# A nanobody against the bacterial arsenate reductase ArsC

The surface that this nanobody covers on ArsC, a bacterial enzyme that reduces arsenate to arsenite, is a patchwork of loops and short stretches of helix. It mixes small hydrophobic side chains with threonines and charged groups. Nothing here has been made or tested in a laboratory: the structures and the effects on binding are all computed.

The target sequence: MPSLSDLFKNDTNIPKPIDSKHEKGSLEESIPSSGKKRVLFICTGNSVRSQMAEALLKSLGAEHFEAYSAGITPAGVHRLTKQVMGEIGISMEGHQSQHVNEYADMDFDYVIPLCEVAALSCPDFPGSPHRINWYIDDPIRVFGDDERKLMAFRITRNILKNKIHTFIQENS

The starting nanobody: QVQLQESGGGLVQPGGSLRLSCAASGSDFSKLDFGWYRQPPGKQREWVATINPYDVIRYADSVKGRFAISRDNAKNTVYLQMNDLKPEDTAVYYCNALNDRSQSWGQGTQVTVSS

Residues are numbered sequentially along each chain, not by an antibody scheme. At the start, the binder's CDR3 puts Asp100 in a salt bridge with the target's Arg49 and lays Leu98 against the target's Ile72 and Val117. Binder residues from CDR1 and CDR2 cover the target loop from Thr73 to Ala75, while the framework's Tyr37 and Trp47 meet the target's His99. Every mutation is in the binder, and each variant is built on, and compared with, the best design so far.

1. Changing leucine 98 to methionine in CDR3 sharply reduces predicted binding. Methionine lies against the target's Ile72 and Val117 just as leucine does, but the binder shifts, losing the hydrogen bonds from its Tyr37 and Gln103 to the target's His99 and Ser121. A longer, more flexible chain may seat the loop less well.

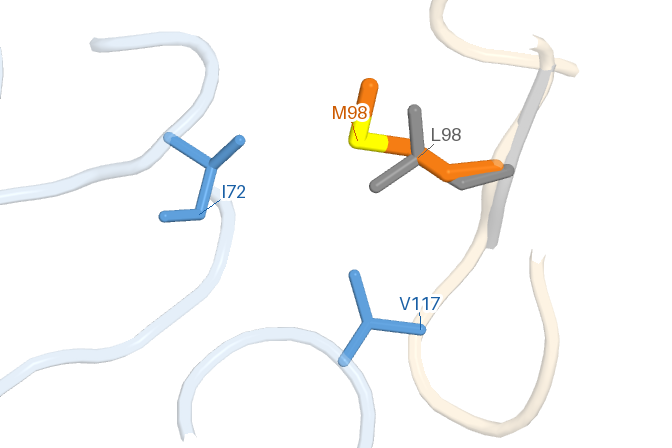
Leucine 98 to methionine beside the target's Ile72 and Val117, with the old binder laid onto the new pose, the old side chain gray, the new one orange and target residues blue. Each close-up shows one of several predicted models, with close polar atoms joined by dashes; only those that persist from model to model count as bonds in the text.

2. With asparagine 99 changed to aspartate, also in CDR3, computed binding goes down. Either side chain only grazes the target's Thr44 and Val117, so the contacts do not explain the loss. The binder does move, and the amide may matter for the shape of its loop.

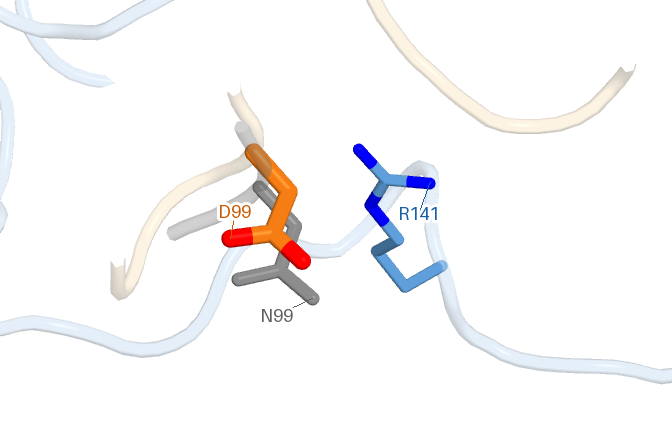
Asparagine 99 to aspartate, shown with the target's Arg141.

3. Mutating leucine 98 to tyrosine is computed to be strongly unfavorable. The ring keeps leucine's contacts with the target's Ile72 and Val117, adds Thr73, and hydrogen bonds to both Thr73 and the Ile72 backbone. Extra contacts need not mean a better fit: the binder is displaced, which suggests that the ring is too bulky here.

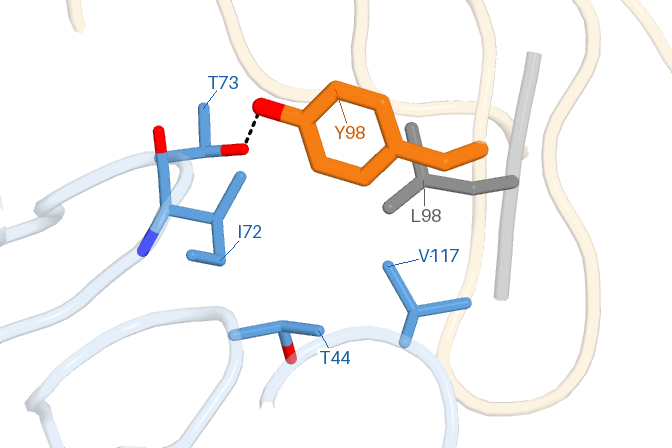
Leucine 98 to tyrosine among the target's Thr44, Ile72, Thr73 and Val117.

4. Changing isoleucine 57 to threonine in CDR2 is expected to help. Neither residue makes lasting contact with the target, so the contacts offer no explanation. The binder settles differently, perhaps through an indirect effect on CDR2. Thr57 is carried forward.

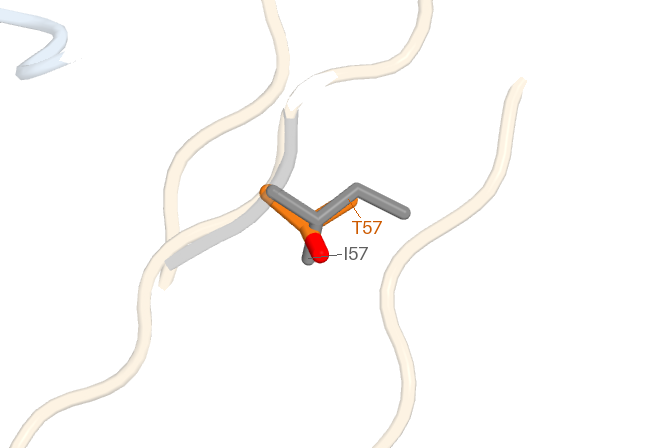
Isoleucine 57 to threonine, with no target residue near enough to draw.

5. When arginine 58 is changed to alanine in CDR2, the modelled interface improves. Arginine rests on the target's Pro74 and Ala75 without a salt bridge, whereas alanine touches only Pro74. The binder shifts, and its Gln103 comes to rest on the target's Val117. A methyl group plausibly suits this nonpolar spot better than a long, charged chain. Ala58 joins Thr57 in the best design so far.

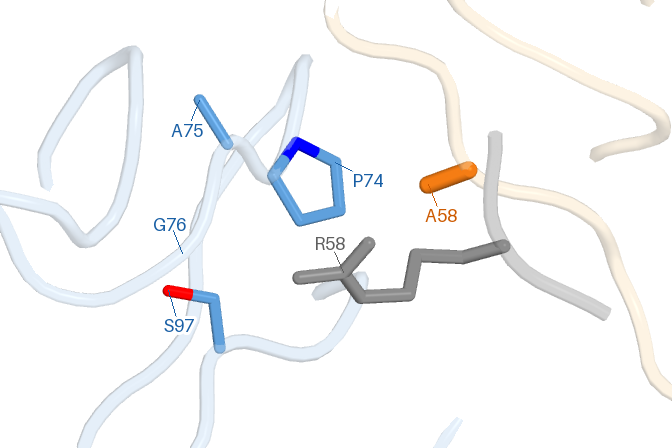
Arginine 58 to alanine near the target's Pro74, Ala75, Gly76 and Ser97.

6. Mutating aspartate 100 to glutamine in CDR3 is expected to hurt. Aspartate forms a salt bridge with the target's Arg49, hydrogen bonds to Thr44, touches Cys115 and pairs its backbone with that of Glu116 and Val117. Glutamine gives up all of this and merely leans on the target's Arg141, as the binder moves and neighboring CDR3 contacts loosen. The negative charge appears to anchor the loop, despite the like charge of the target's Asp138 nearby.

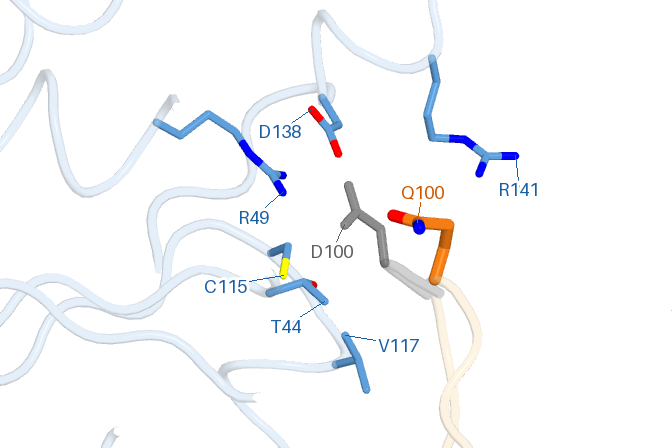
Aspartate 100 to glutamine, with the target's Thr44, Arg49, Cys115, Val117, Asp138 and Arg141.

7. Changing asparagine 52 to glutamine in CDR2 makes computed binding go down steeply. Asparagine hardly reaches the target's Ala75, while glutamine presses on Ala75 and Ile140. The binder shifts, bringing its Lys31 to the target's Arg141 and Phe143 and its Tyr37 to the Ile72 backbone. In exchange, the binder's Asp33 lets go of the target's Thr73, and Tyr37 loses its hydrogen bond to His99. The new contacts seem a poor substitute for the old.

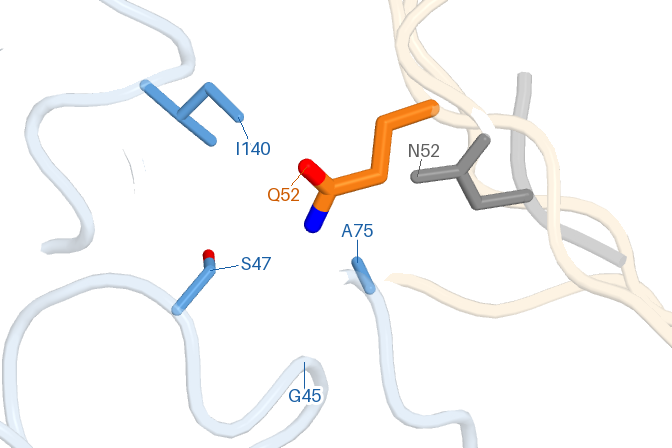
Asparagine 52 to glutamine near the target's Gly45, Ser47, Ala75 and Ile140.

8. Mutating aspartate 55 to glycine in CDR2 leaves predicted binding essentially unchanged. The position has no stable contact with the target before or after, which is consistent with its side chain contributing little. The best design so far keeps Asp55.

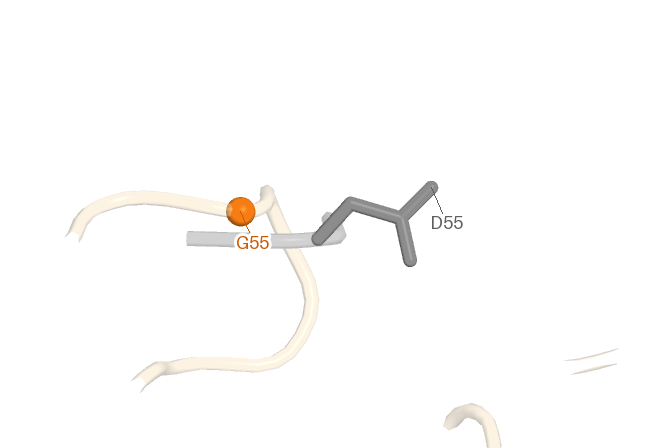
Aspartate 55 to glycine, with no target residue close enough to show.

9. Changing arginine 101 to lysine in CDR3 is computed to be about neutral. Arginine only brushes the target's Glu116, whereas lysine forms a salt bridge with it as the binder shifts. Such a pair may earn little if it competes with surrounding water. Arg101 stays.

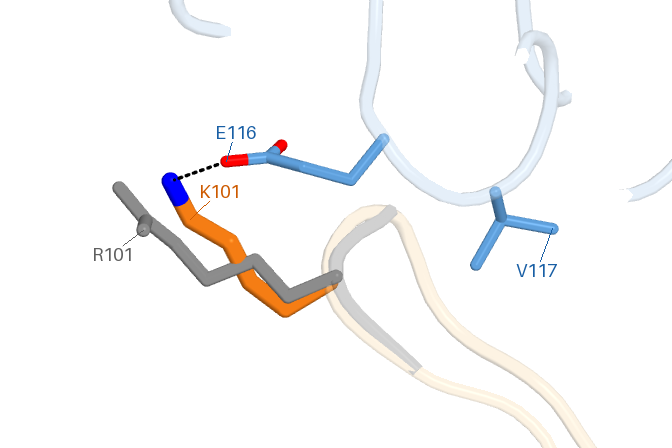
Arginine 101 to lysine beside the target's Glu116 and Val117, with the old binder laid onto the new pose.

10. With asparagine 52 changed to serine, predicted binding is greatly reduced. Asparagine's slight touch on the target's Ala75 is little to lose, yet the variant cannot be placed reliably, so its contacts cannot be read. Since longer and shorter polar replacements both fare badly, asparagine may be supporting the conformation of CDR2.

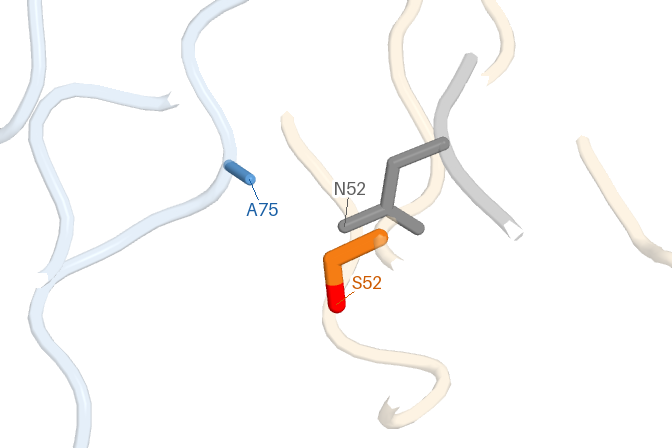
Asparagine 52 to serine, shown with the target's Ala75.

11. When serine 102 is changed to phenylalanine in CDR3, the modelled interface deteriorates. Like serine, the ring only skims the target's Val117. The binder shifts, and even the easing of a like-charge approach between its Asp61 and the target's Glu102 does not rescue it. The likely problem is hydrophobic bulk with no surface to bury it against.

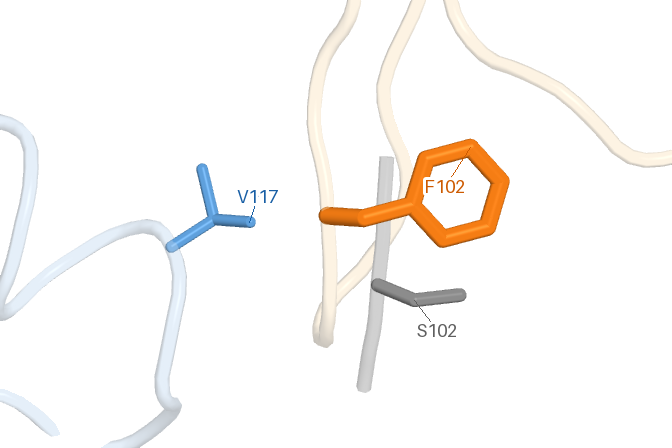
Serine 102 to phenylalanine beside the target's Val117.

12. Mutating asparagine 99 to serine is expected to hurt badly. Asparagine's faint contacts with the target's Thr44 and Val117 shrink to Val117 alone. As the binder moves, its Arg101 gains a salt bridge with the target's Glu116 and its Asp61 leaves Glu102, but its Gln103 slips off Val117. These changes hardly explain so large a loss; together with the aspartate variant, they suggest that Asn99 helps shape CDR3.

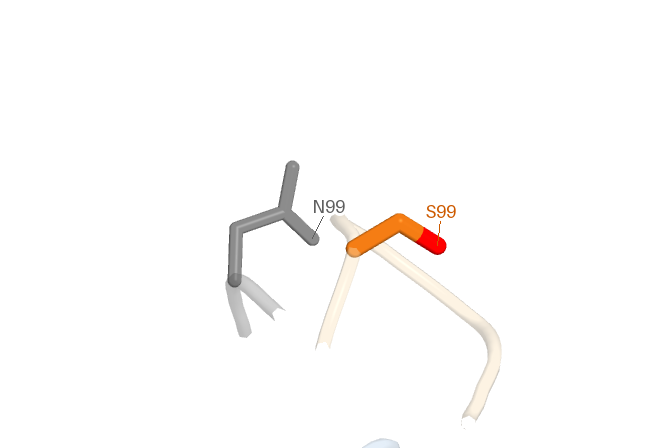
Asparagine 99 to serine, with no target residue within drawing range.

13. Changing proline 53 to phenylalanine in CDR2 makes computed binding go up. Proline has no persistent contact with the target, while the ring lies against its Ile140 and Arg141. The binder shifts so that its Tyr54 also reaches Ile140 and the backbone of its Lys31 hydrogen bonds to Arg141, though its Gln103 draws back from Val117. An aromatic face suits both an isoleucine and the long side chain of an arginine, so the gain probably comes from covering this additional patch. Phe53 is carried forward with Thr57 and Ala58.

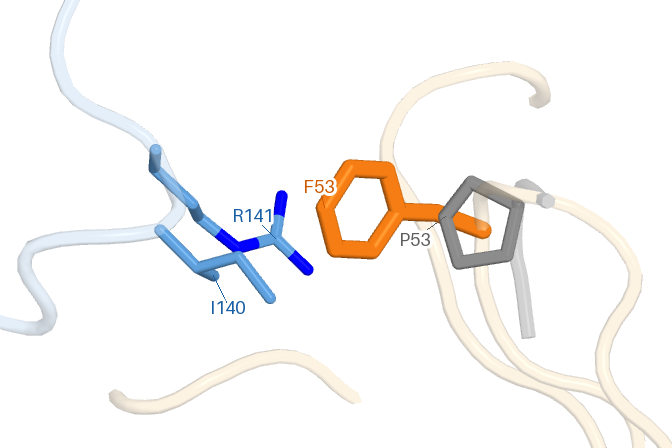
Proline 53 to phenylalanine with the target's Ile140 and Arg141.

14. Mutating glutamine 103 to serine in CDR3 has no clear effect on predicted binding. Glutamine now only grazes the target's Val117, Leu120 and Ser121, and serine sits against Val117. The interface seems to depend little on this side chain, and Gln103 remains.

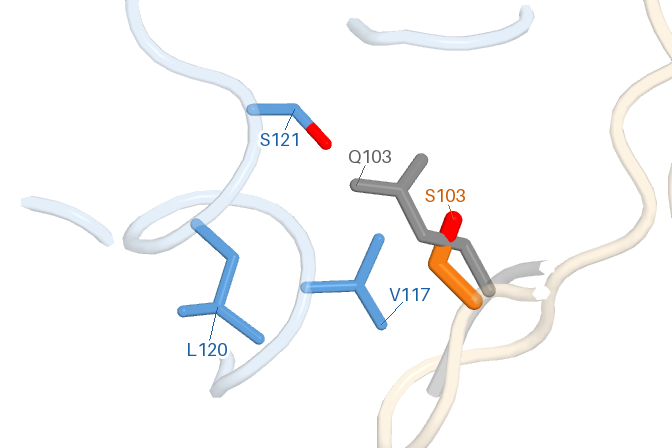
Glutamine 103 to serine near the target's Val117, Leu120 and Ser121.

15. With aspartate 100 changed to glutamate, computed binding holds about level. Glutamate preserves the salt bridge to the target's Arg49, the hydrogen bond to Thr44, the contact with Cys115 and the backbone pairing, although the binder shifts and its Tyr54 leaves the target's Ile140. Glutamine has a similar length but no charge, so the comparison points to the carboxylate as what matters. Asp100 is retained.

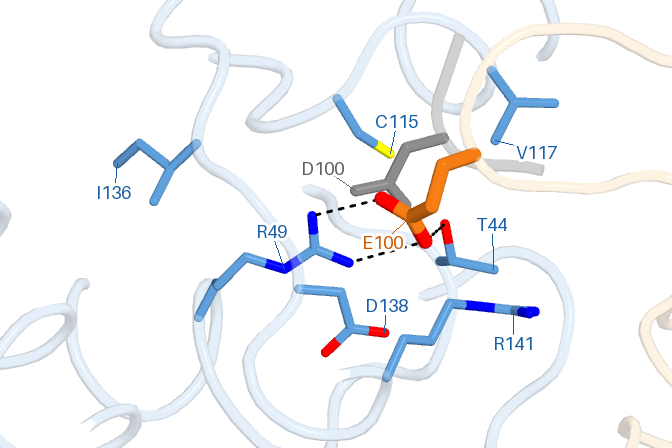
Aspartate 100 to glutamate among the target's Thr44, Arg49, Cys115, Val117, Ile136, Asp138 and Arg141.

16. Changing arginine 101 to histidine is expected neither to help nor to hurt. Histidine hydrogen bonds to the target's Glu116, where arginine barely reaches Glu116 and Val117. As with lysine, a more direct contact with this glutamate appears to be worth little, and the mutation is not adopted.

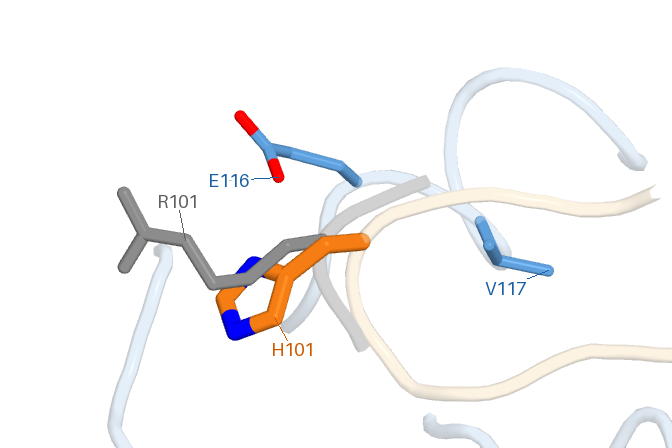
Arginine 101 to histidine beside the target's Glu116 and Val117.

17. Mutating valine 56 to leucine in CDR2 is computed to be unfavorable. Both side chains rest on the target's Ala75, and the binder's framework residues Tyr37, Gln44 and Arg45 even gain contacts with the target's Leu7, Lys9 and Pro2, respectively. The contacts do not account for the loss, though the shorter valine may fit this loop more snugly.

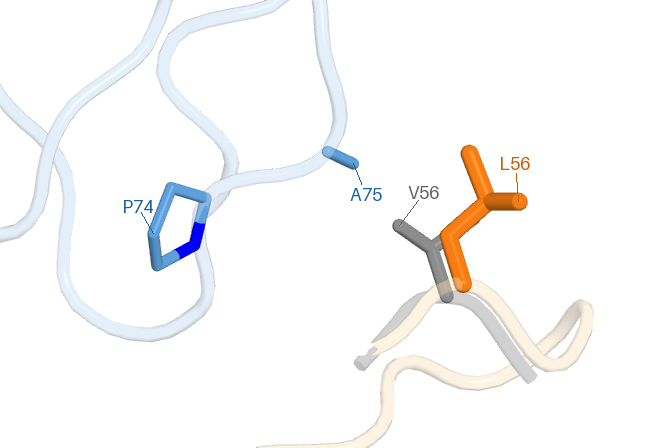
Valine 56 to leucine near the target's Pro74 and Ala75.

18. Changing leucine 98 to valine leaves predicted binding much the same. Valine keeps the contacts with the target's Ile72 and Val117 but gives up leucine's touch on Thr73, while the binder's Gln103 returns to Val117. Set beside methionine and tyrosine, this suggests that the site prefers a compact, branched aliphatic side chain. Leu98 stays.

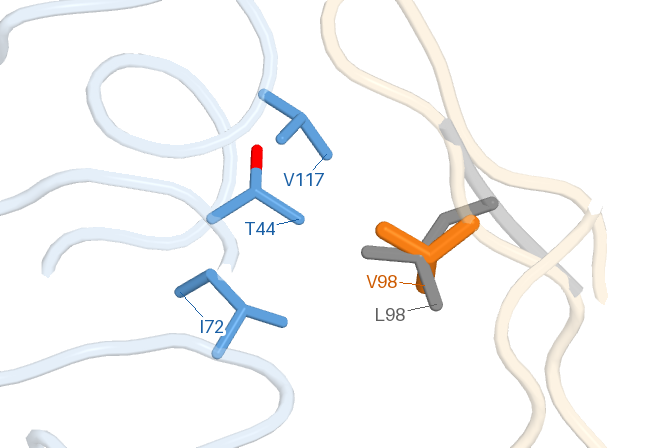
Leucine 98 to valine beside the target's Thr44, Ile72 and Val117, with the old binder laid onto the new pose.

The best design overall is variant 13, which combines isoleucine 57 to threonine, arginine 58 to alanine and proline 53 to phenylalanine, all in CDR2. Its predicted binding is greatly improved over the start, and its interface is modelled with confidence.

The final sequence: QVQLQESGGGLVQPGGSLRLSCAASGSDFSKLDFGWYRQPPGKQREWVATINFYDVTAYADSVKGRFAISRDNAKNTVYLQMNDLKPEDTAVYYCNALNDRSQSWGQGTQVTVSS

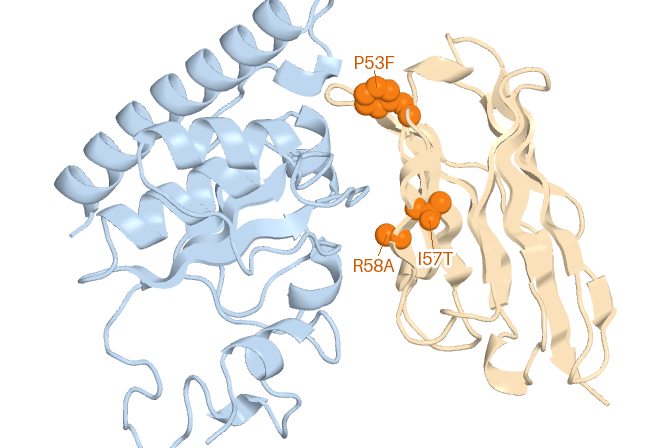
The whole final complex, with the target pale blue, the binder pale orange and the side chains that differ from the start as orange spheres.

Against this target, the predictions favor a CDR3 with a carboxylate at position 100, facing the target's Arg49 and Thr44, and leucine or valine at 98, against its Ile72 and Val117. In CDR2 they favor phenylalanine at 53 over the target's Ile140 and Arg141, valine at 56 and alanine at 58 along its Pro74 and Ala75, and threonine at 57 for reasons the contacts do not reveal. The final model also has the binder's Asp33 bonding to the target's Thr73 and Arg141, and its Tyr37 and Trp47 against the target's His99, although no variant changes these residues.

The predictions argue against removing the charge at binder position 100, putting a long or aromatic side chain at 98, and adding bulk at 56 or 102. They also favor leaving the binder's Asn52 and Asn99 alone, little as these touch the target. The changes tried at binder positions 55, 101 and 103 make little computed difference, even when they add a salt bridge or hydrogen bond to the target's Glu116.